# Substitutions in a minibinder against a Cuscuta campestris protein

The target was the Retrotransposon Copia-like N-terminal domain-containing protein from Cuscuta campestris.

Target sequence: MAAPSDPLASLPSGVKLLLRSLHNLIPEKLTETNYPAWSLNVQTALSANLLLGWIDGHEAAPAPTISKNDKTVPNPEYTSWTIVDTQICACLLAVISPSVHKHARGFTTSAALWDALAARYNFVSTAHVY

Starting binder sequence: SEEEDRKEMVESIKDHLEKAKELIKAHPNHIELVKDIVDLFKGLFESRDDEEDKEDVKDIIEELADFLIEEFGDDEEYLKIIKKLLQ

Co-folded model of the target and the binder:
């Protein structure tokens, strides 16, 4: 059953275009002062490439292994997911300024990285107290 | 300071280099994965705004190249990718 083909064959083609274009589509790297505009631009770019689900939870990591012919084998969907996720992480690193990188370390997924940046820099949601 | 920020940038990118090396080792026959990773790190290098930042990231580029030479150095297609990375 499992395709004899490369598990990477299911990799969304938009990741490669995102890497090349995100750098040009985000006019300013993330700083302490521009999170709302930066966040909107990044989410728009991810959505346009069908990748937004990696950071908003709708494309959760699949199980790392599956059962096939009564044996536990690596899950090709997890492999494909991880390759996309690693590339999204690198895209985010490309669009944050050097002063932000200290808050971008130690995260294993793009969703975790995204959430850490939001927690640190998204002052709009906490600043609107009535 | 700016020097501390550059150091953290380099360390952040190194963390992702180690993840990329693990992916390559897990899929040693997938040359397209290696091409994508090379493009990724070259893009990170080219996204640096000034020459000091680029110089700091260049060591990471060389580390990736050394890793690829160690893993695939007898394969002409991989040597082309490595040469492109170092350009």
């Amino acid at each position: 059953m499992a395709a004899p083909s490369d598990p990477l064959a299911s990799l969304p083609s938009g990741v490669k275009l995102l890497l090349r274009s995100l750098h040009n589509l985000i006019p300013e790297k993330l700083t302490e002062t521009n999170y709302p505009a930066w966040s909107l631009n990044v989410q728009t770019a991810l959505s346009a490439n069908l990748l937004l689900g990696w950071i908003d939870g709708h494309e959760a990591a699949p199980a790392p292994t599956i059962s096939k012919n009564d044996k536990t084998v690596p899950n090709p969907e997890y492999t494909s997911w991880t390759i996309v996720d690693t590339q999204i992480c690198a895209c985010l690193l490309a669009v944050i300024s050097p002063s932000v990188h200290k808050h971008a370390r130690g995260f294993t997924t793009s969703a975790a990285l995204w959430d850490a940046l939001a927690a640190r820099y998204n002052f709009v949601s906490t600043a609107h107290v009535y | 300071s700016e020097e501390e920020d550059r150091k953290e940038m380099v360390e952040s990118i190194k963390d992702h280099l180690e993840k990329a090396k693990e992916l390559i080792k897990a899929h040693p026959n997938h040359i397209e994965l290696v091409k994508d990773i090379v493009d990724l790190f070259k893009g990170l290098f080219e996204s640096r705004d000034d020459e000091e930042d680029k110089e700091d990231v260049k060591d990471i580029i060389e580390e990736l190249a050394d890793f690829l030479i160690e893993e695939f150095g007898d394969d002409e297609e991989y040597l082309k990718i490595i040469k492109k990375l170092l350009q």

All structures and outcomes described here were computed, and none was measured experimentally.

(1) The D49N mutant's predicted binding fell short of that of its parent, the starting design. Asp49, in a binder loop, had formed a salt bridge with target Lys29. Asparagine is similar in size but uncharged, and the mutant could not be placed reliably on the target, suggesting that the charge mattered. Asp49 was retained.

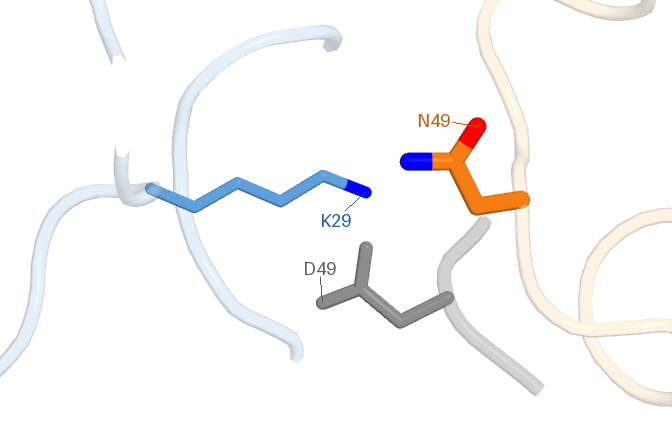
D49N beside target Lys29, with the old side chain in gray, the new one in orange and the target in blue. Throughout, dashed lines are the polar contacts of just the one model drawn; the text counts only contacts that most of the models share.

(2) Carrying E11K and D36S, the mutant was predicted to be a weaker binder than the parent. Glu11, in binder helix 1, had rested against target Arg105, and Asp36, in helix 2, had formed a salt bridge with target Lys16. No dependable complex emerged. Repulsion from Arg105 or an uncompensated loss of the bridge could have been responsible, and neither substitution was kept.

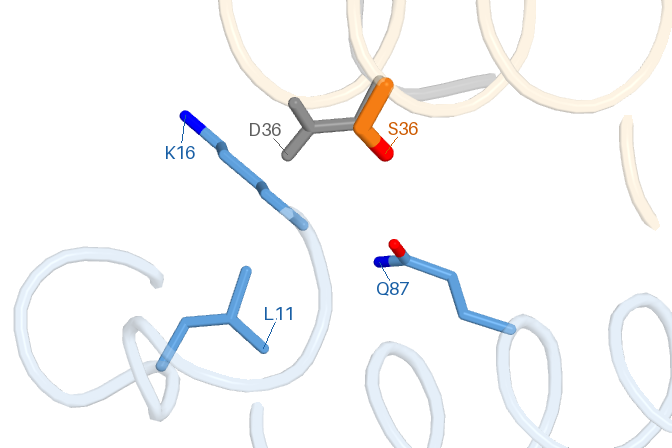
D36S, overlaid on the parent's pose, with target Leu11, Lys16 and Gln87.

(3) K19L with R48I amounted to a loss for predicted binding. Lys19, in binder helix 1, had formed a salt bridge with target Asp85, touched Thr86 and hydrogen-bonded to the Thr108 backbone. Binder loop residue Arg48 had lain near the like-charged target Lys29. Losing the lysine's polar contacts may have outweighed any relief of repulsion, but the mutant's placement was too uncertain to tell. The pair was discarded.

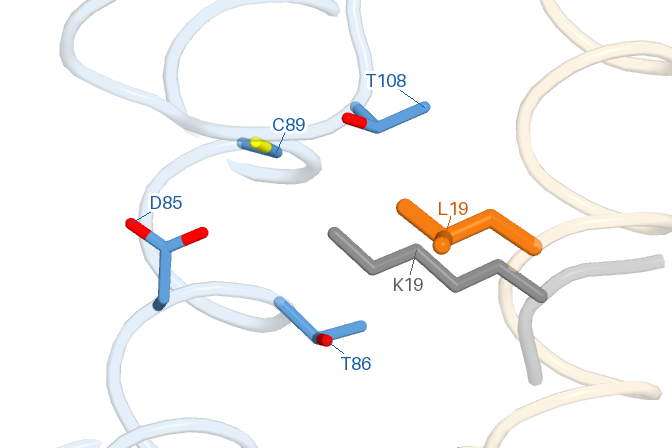
K19L with target Asp85, Thr86, Cys89 and Thr108.

(4) Within the binder, M9N decreased the computed affinity for the target. Met9, in helix 1, had lain against target Pro98 and His101. A shorter, polar side chain would probably cover these rings less well, although no reliable arrangement was obtained to show this. The parent was unchanged.

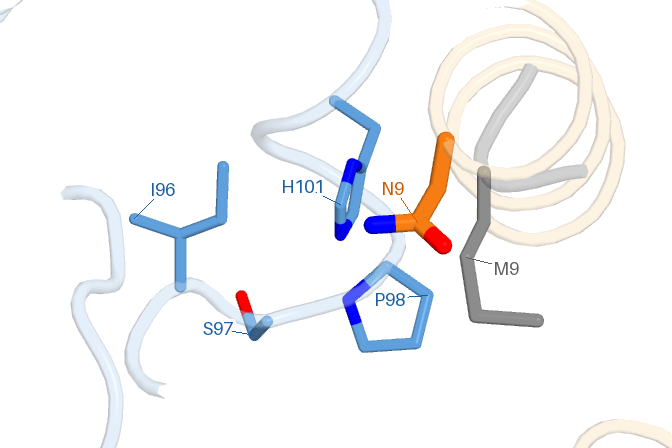
M9N, overlaid on the parent's pose, with target Ile96, Ser97, Pro98 and His101.

(5) As a result of H16E, predicted affinity increased greatly. Glu16, in binder helix 1, contacted target Cys89 and Leu93, just as the histidine had. Elsewhere, binder Glu8 reached target His101, and binder Met9 lost touch with target Pro98. These small changes did not explain so large a gain. The mutant became the parent.

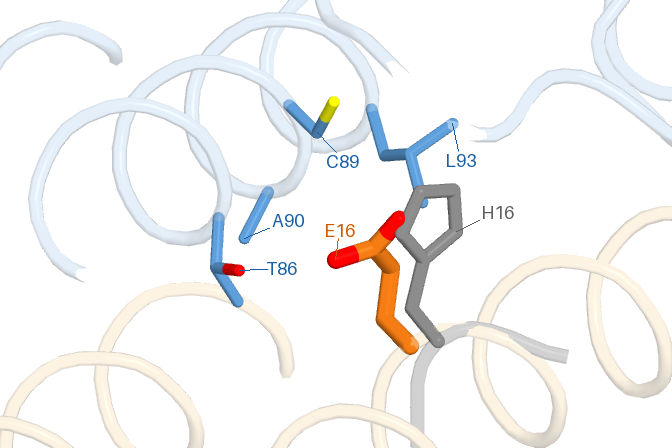
H16E with target Thr86, Cys89, Ala90 and Leu93.

(6) E11W, compared with the parent, was predicted to leave affinity about the same. Tryptophan lay against target Arg105, as glutamate had, and binder Ser12 gained a contact with target Leu93. This helix 1 position therefore appeared not to require a negative charge. The substitution was not adopted.

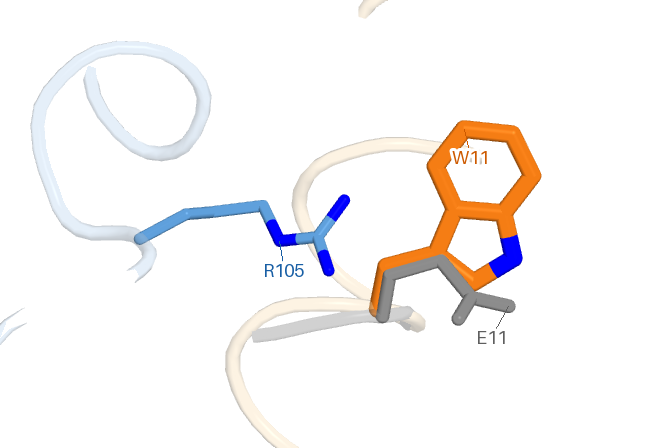
E11W beside target Arg105.

(7) In predicted binding, the mutant with D36L and L40V far outperformed the parent. In binder helix 2, Leu36 gave up the aspartate's salt bridge but stayed against target Lys16 and also reached Leu8, Leu19 and Gln87. Binder Val40 preserved the contacts with target Gln87 and Ala90 and added Leu19 and Cys91. Fuller nonpolar packing around the target leucines plausibly drove the gain, though this mutant did not separate the two contributions. Both substitutions were carried forward.

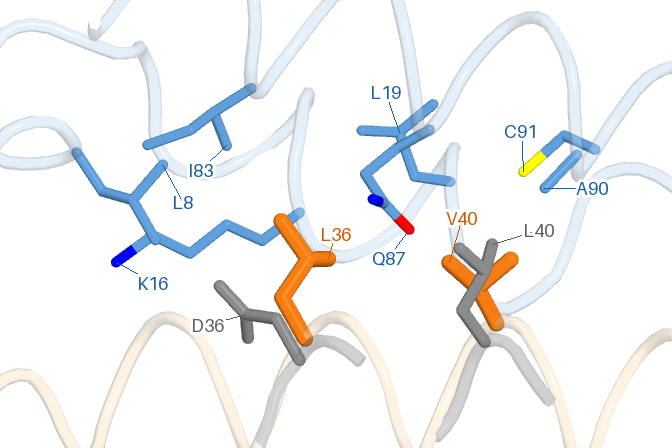
D36L and L40V with target Leu8, Lys16, Leu19, Gln87, Ala90 and Cys91.

(8) With I13W, G43S and R48T, the binder was expected to be much weaker than the parent. Binder Ile13 (helix 1) and Gly43 (helix 2) had only grazed the target, whereas Trp13 met target Ala90, Leu93 and Ala94, and Ser43 met target Leu19. However, binder Thr48 lost the arginine's hydrogen bond to the target Leu93 backbone, and binder Ser47 and Asp49 both released target Lys29. Added bulk or the loss of Arg48 may have unseated the loop. All three substitutions were dropped.

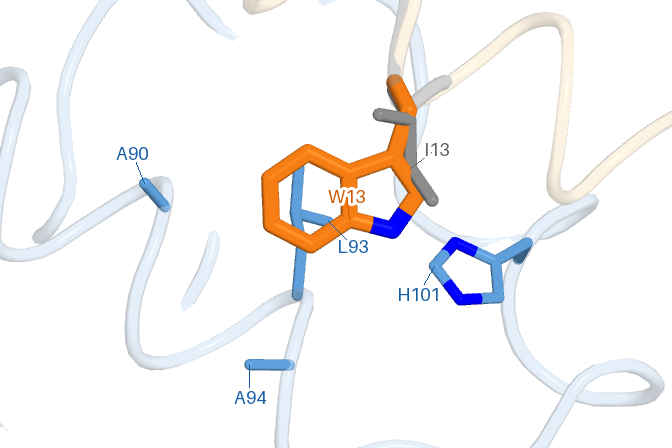
I13W with target Ala90, Leu93, Ala94 and His101.

(9) Together, M9H, S12E and D49Q represented a large loss for modelled binding. In the parent, Met9 had touched target His101, Ser12 had hydrogen-bonded to that histidine and touched target Arg105, and Asp49 had paired with target Lys29. The mutant had no well-defined binding position. Neutralizing Asp49 may have hurt, as with D49N, but so might crowding near target His101. The parent was retained.

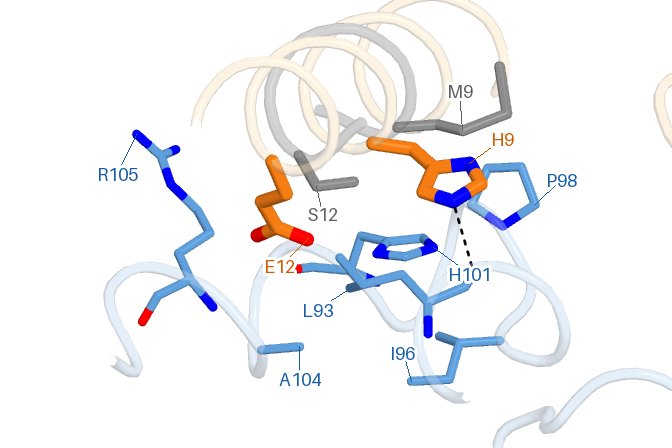
M9H and S12E with target Leu93, Pro98, His101 and Arg105.

(10) The K19E substitution sharply decreased the binder's predicted affinity. Binder Lys19 had leaned on target Thr86, and no trustworthy complex was found for the mutant. Glutamate may have been repelled by target Asp85, the lysine's partner in the starting design, or by the binder's own Asp15 and Glu16. Lys19 was kept.

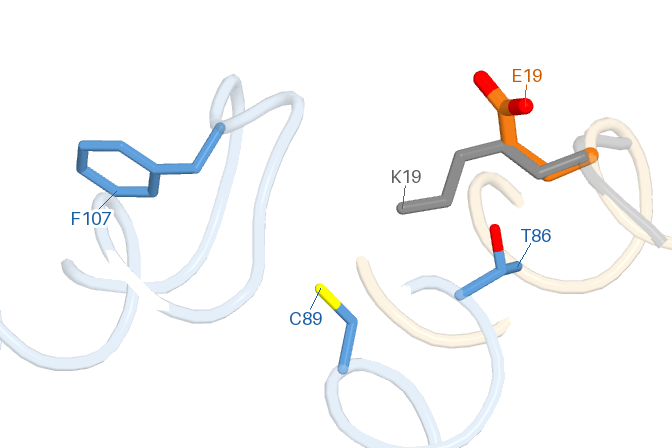
K19E, overlaid on the parent's pose, with target Thr86, Cys89 and Phe107.

(11) Following L44W, computed affinity fell steeply. Leu44, in binder helix 2, had sat against target Ala90, Leu93 and Ala94, whereas tryptophan found no lasting contact. The binder shifted, and its helix 1 lost contacts with target His101 and Arg105. The indole was probably too large for this closely packed site, and the mutant was set aside.

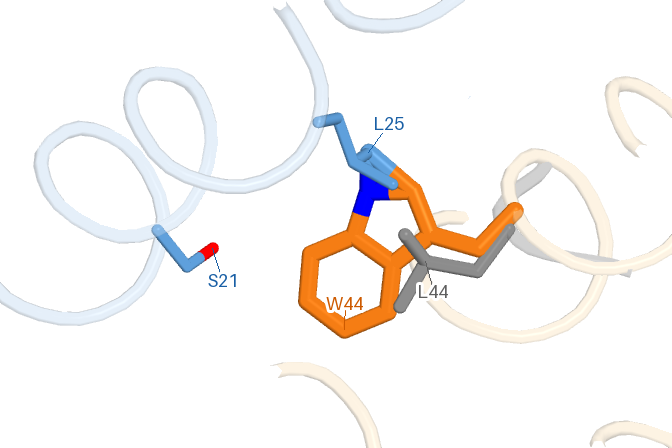
L44W, with the parent overlaid on the mutant's pose, beside target Ser21 and Leu25.

(12) Relative to the parent, D15E was predicted to roughly preserve affinity. In binder helix 1, the longer Glu15 maintained the salt bridge with target Arg105, lay along that residue and hydrogen-bonded to the target Gly106 backbone. Binder Ser12 lost its contact with Arg105, perhaps offsetting these additions. The parent stayed as it was.

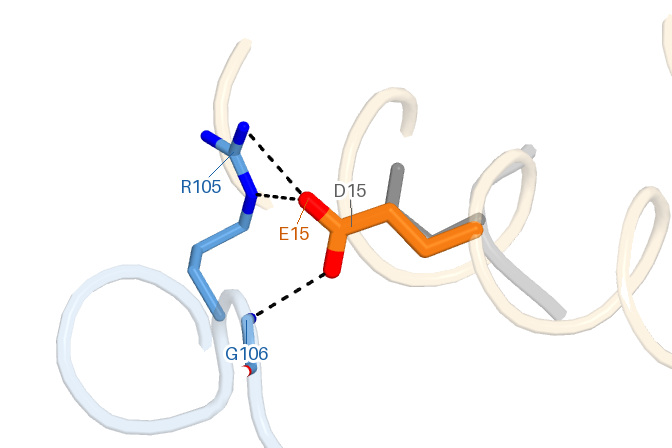
D15E with target Arg105 and Gly106.

(13) The mutant combining D15E, H30S and L44I outperformed the parent in predicted binding. Binder Glu15 again engaged target Arg105 and Gly106. In a binder loop, His30 had touched target Pro7 and Leu8, while Ser30 stayed against Pro7 and hydrogen-bonded to target Asp6. Binder Ile44 held target Ala90 and Ala94 but not Leu93, and binder Glu46 gained a hydrogen bond to target His23. Since D15E alone had been neutral, the gain probably arose from the other substitutions or from the combination. All three were carried forward.

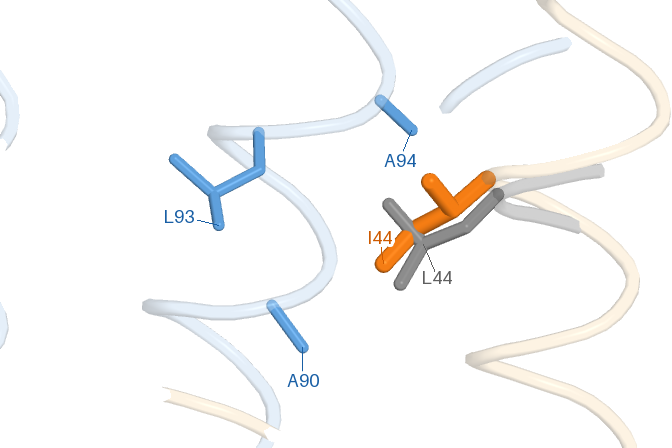
L44I with target Ala90, Leu93 and Ala94.

(14) Carrying E16N, S30H and D39E, the mutant was predicted to bind far more weakly than the parent. Binder Glu16 had contacted target Cys89, Leu93 and Phe107, and binder Ser30 had bonded to target Asp6. Asp39, in binder helix 2, had formed a salt bridge with target Arg20. The mutant could not be positioned with confidence, leaving the cause unresolved, although earlier parents had tolerated His30. None of these substitutions was kept.

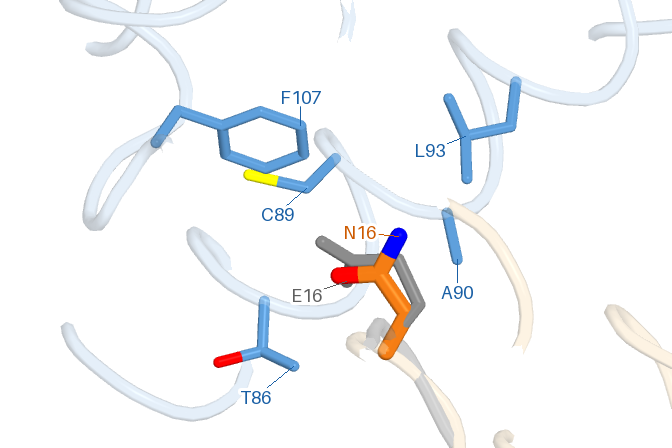
E16N, overlaid on the parent's pose, with target Cys89, Ala90, Leu93 and Phe107.

(15) D5F was a large loss for computed binding. Near the start of binder helix 1, phenylalanine retained the aspartate's contacts with target Pro98 and Ser99 but not its salt bridge with Lys102. Binder Glu8 also lost its packing against target His101 and Lys102, as did binder Glu11 against target Arg105. The bridge may have held this end of the helix in place. Asp5 was retained.

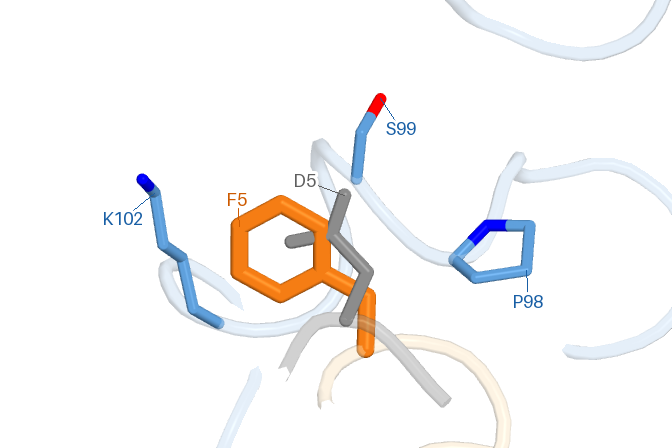
D5F with target Pro98, Ser99 and Lys102.

(16) Within the binder, L36D decreased predicted affinity. The restored aspartate regained its salt bridge with target Lys16 and still touched Leu8, but lacked the leucine's contacts with target Leu19, Arg20 and Gln87. This reversion isolated position 36 and suggested that nonpolar packing was worth more there than the charge pair. Leu36 was kept.

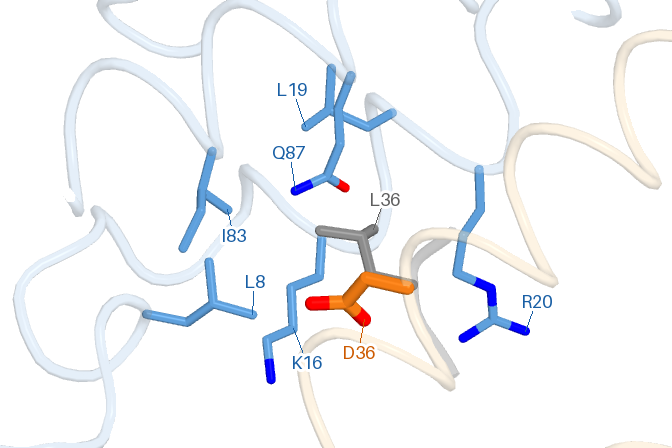
L36D with target Leu8, Lys16, Leu19, Arg20 and Gln87.

(17) As a result of M9L and G43I, modelled affinity decreased greatly. Binder Leu9 added target Leu93 and Pro98 to the methionine's contact with His101, and binder Ile43 reached target Leu19, where glycine had hardly met the target. However, binder Glu8 and Glu11 lost packing in the region of target His101, Lys102 and Arg105. Bulk at position 43 may have disturbed the fit, but neither substitution was tested alone. Both were discarded.

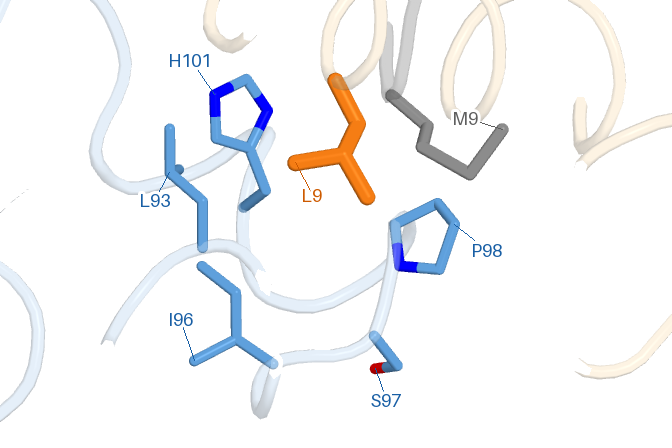
M9L with target Leu93, Ile96, Pro98 and His101.

The best design was mutant 13, which differed from the start by D15E, H16E, H30S, D36L, L40V and L44I. It was predicted to bind far better than the starting design, and its interface was modelled with confidence.

Final binder sequence: SEEEDRKEMVESIKEELEKAKELIKAHPNSIELVKLIVDVFKGIFESRDDEEDKEDVKDIIEELADFLIEEFGDDEEYLKIIKKLLQ

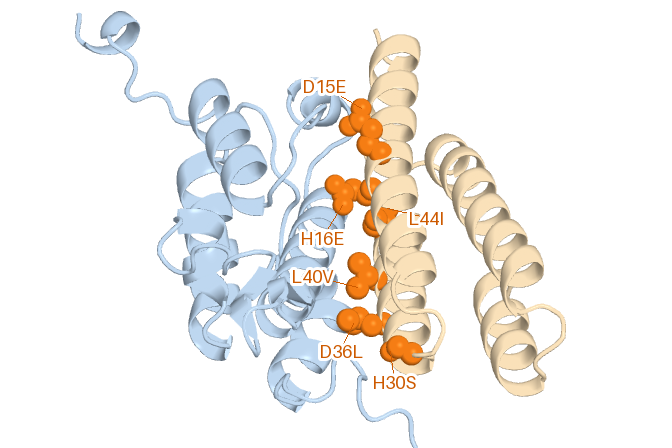
The final complex, with the target in pale blue, the binder in pale orange and the side chains that differ from the start as orange spheres.

Overall, the predictions favored a binder with aliphatic side chains of moderate size on helix 2: Leu36 against target Leu8 and Leu19, and Val40 and leucine or isoleucine at position 44 over the surface around target Ala90. On helix 1, they favored Glu16 beside target Cys89 and Leu93, Met9 against target His101, and Lys19 beside target Thr86. Around this core, they favored acidic residues at binder positions 5 and 49, paired with target Lys102 and Lys29, respectively. Either acid served at position 15 opposite target Arg105, and position 11 accepted glutamate or tryptophan.

The predictions disfavored removing the charge at binder position 5 or 49, reversing it at 19, and placing asparagine at 9, aspartate at 36 or tryptophan at 44. Replacing binder Gly43 or Arg48 also accompanied losses, though only alongside other substitutions. Added nonpolar contact was not favored when established contacts around target Lys29 or Lys102 were lost with it.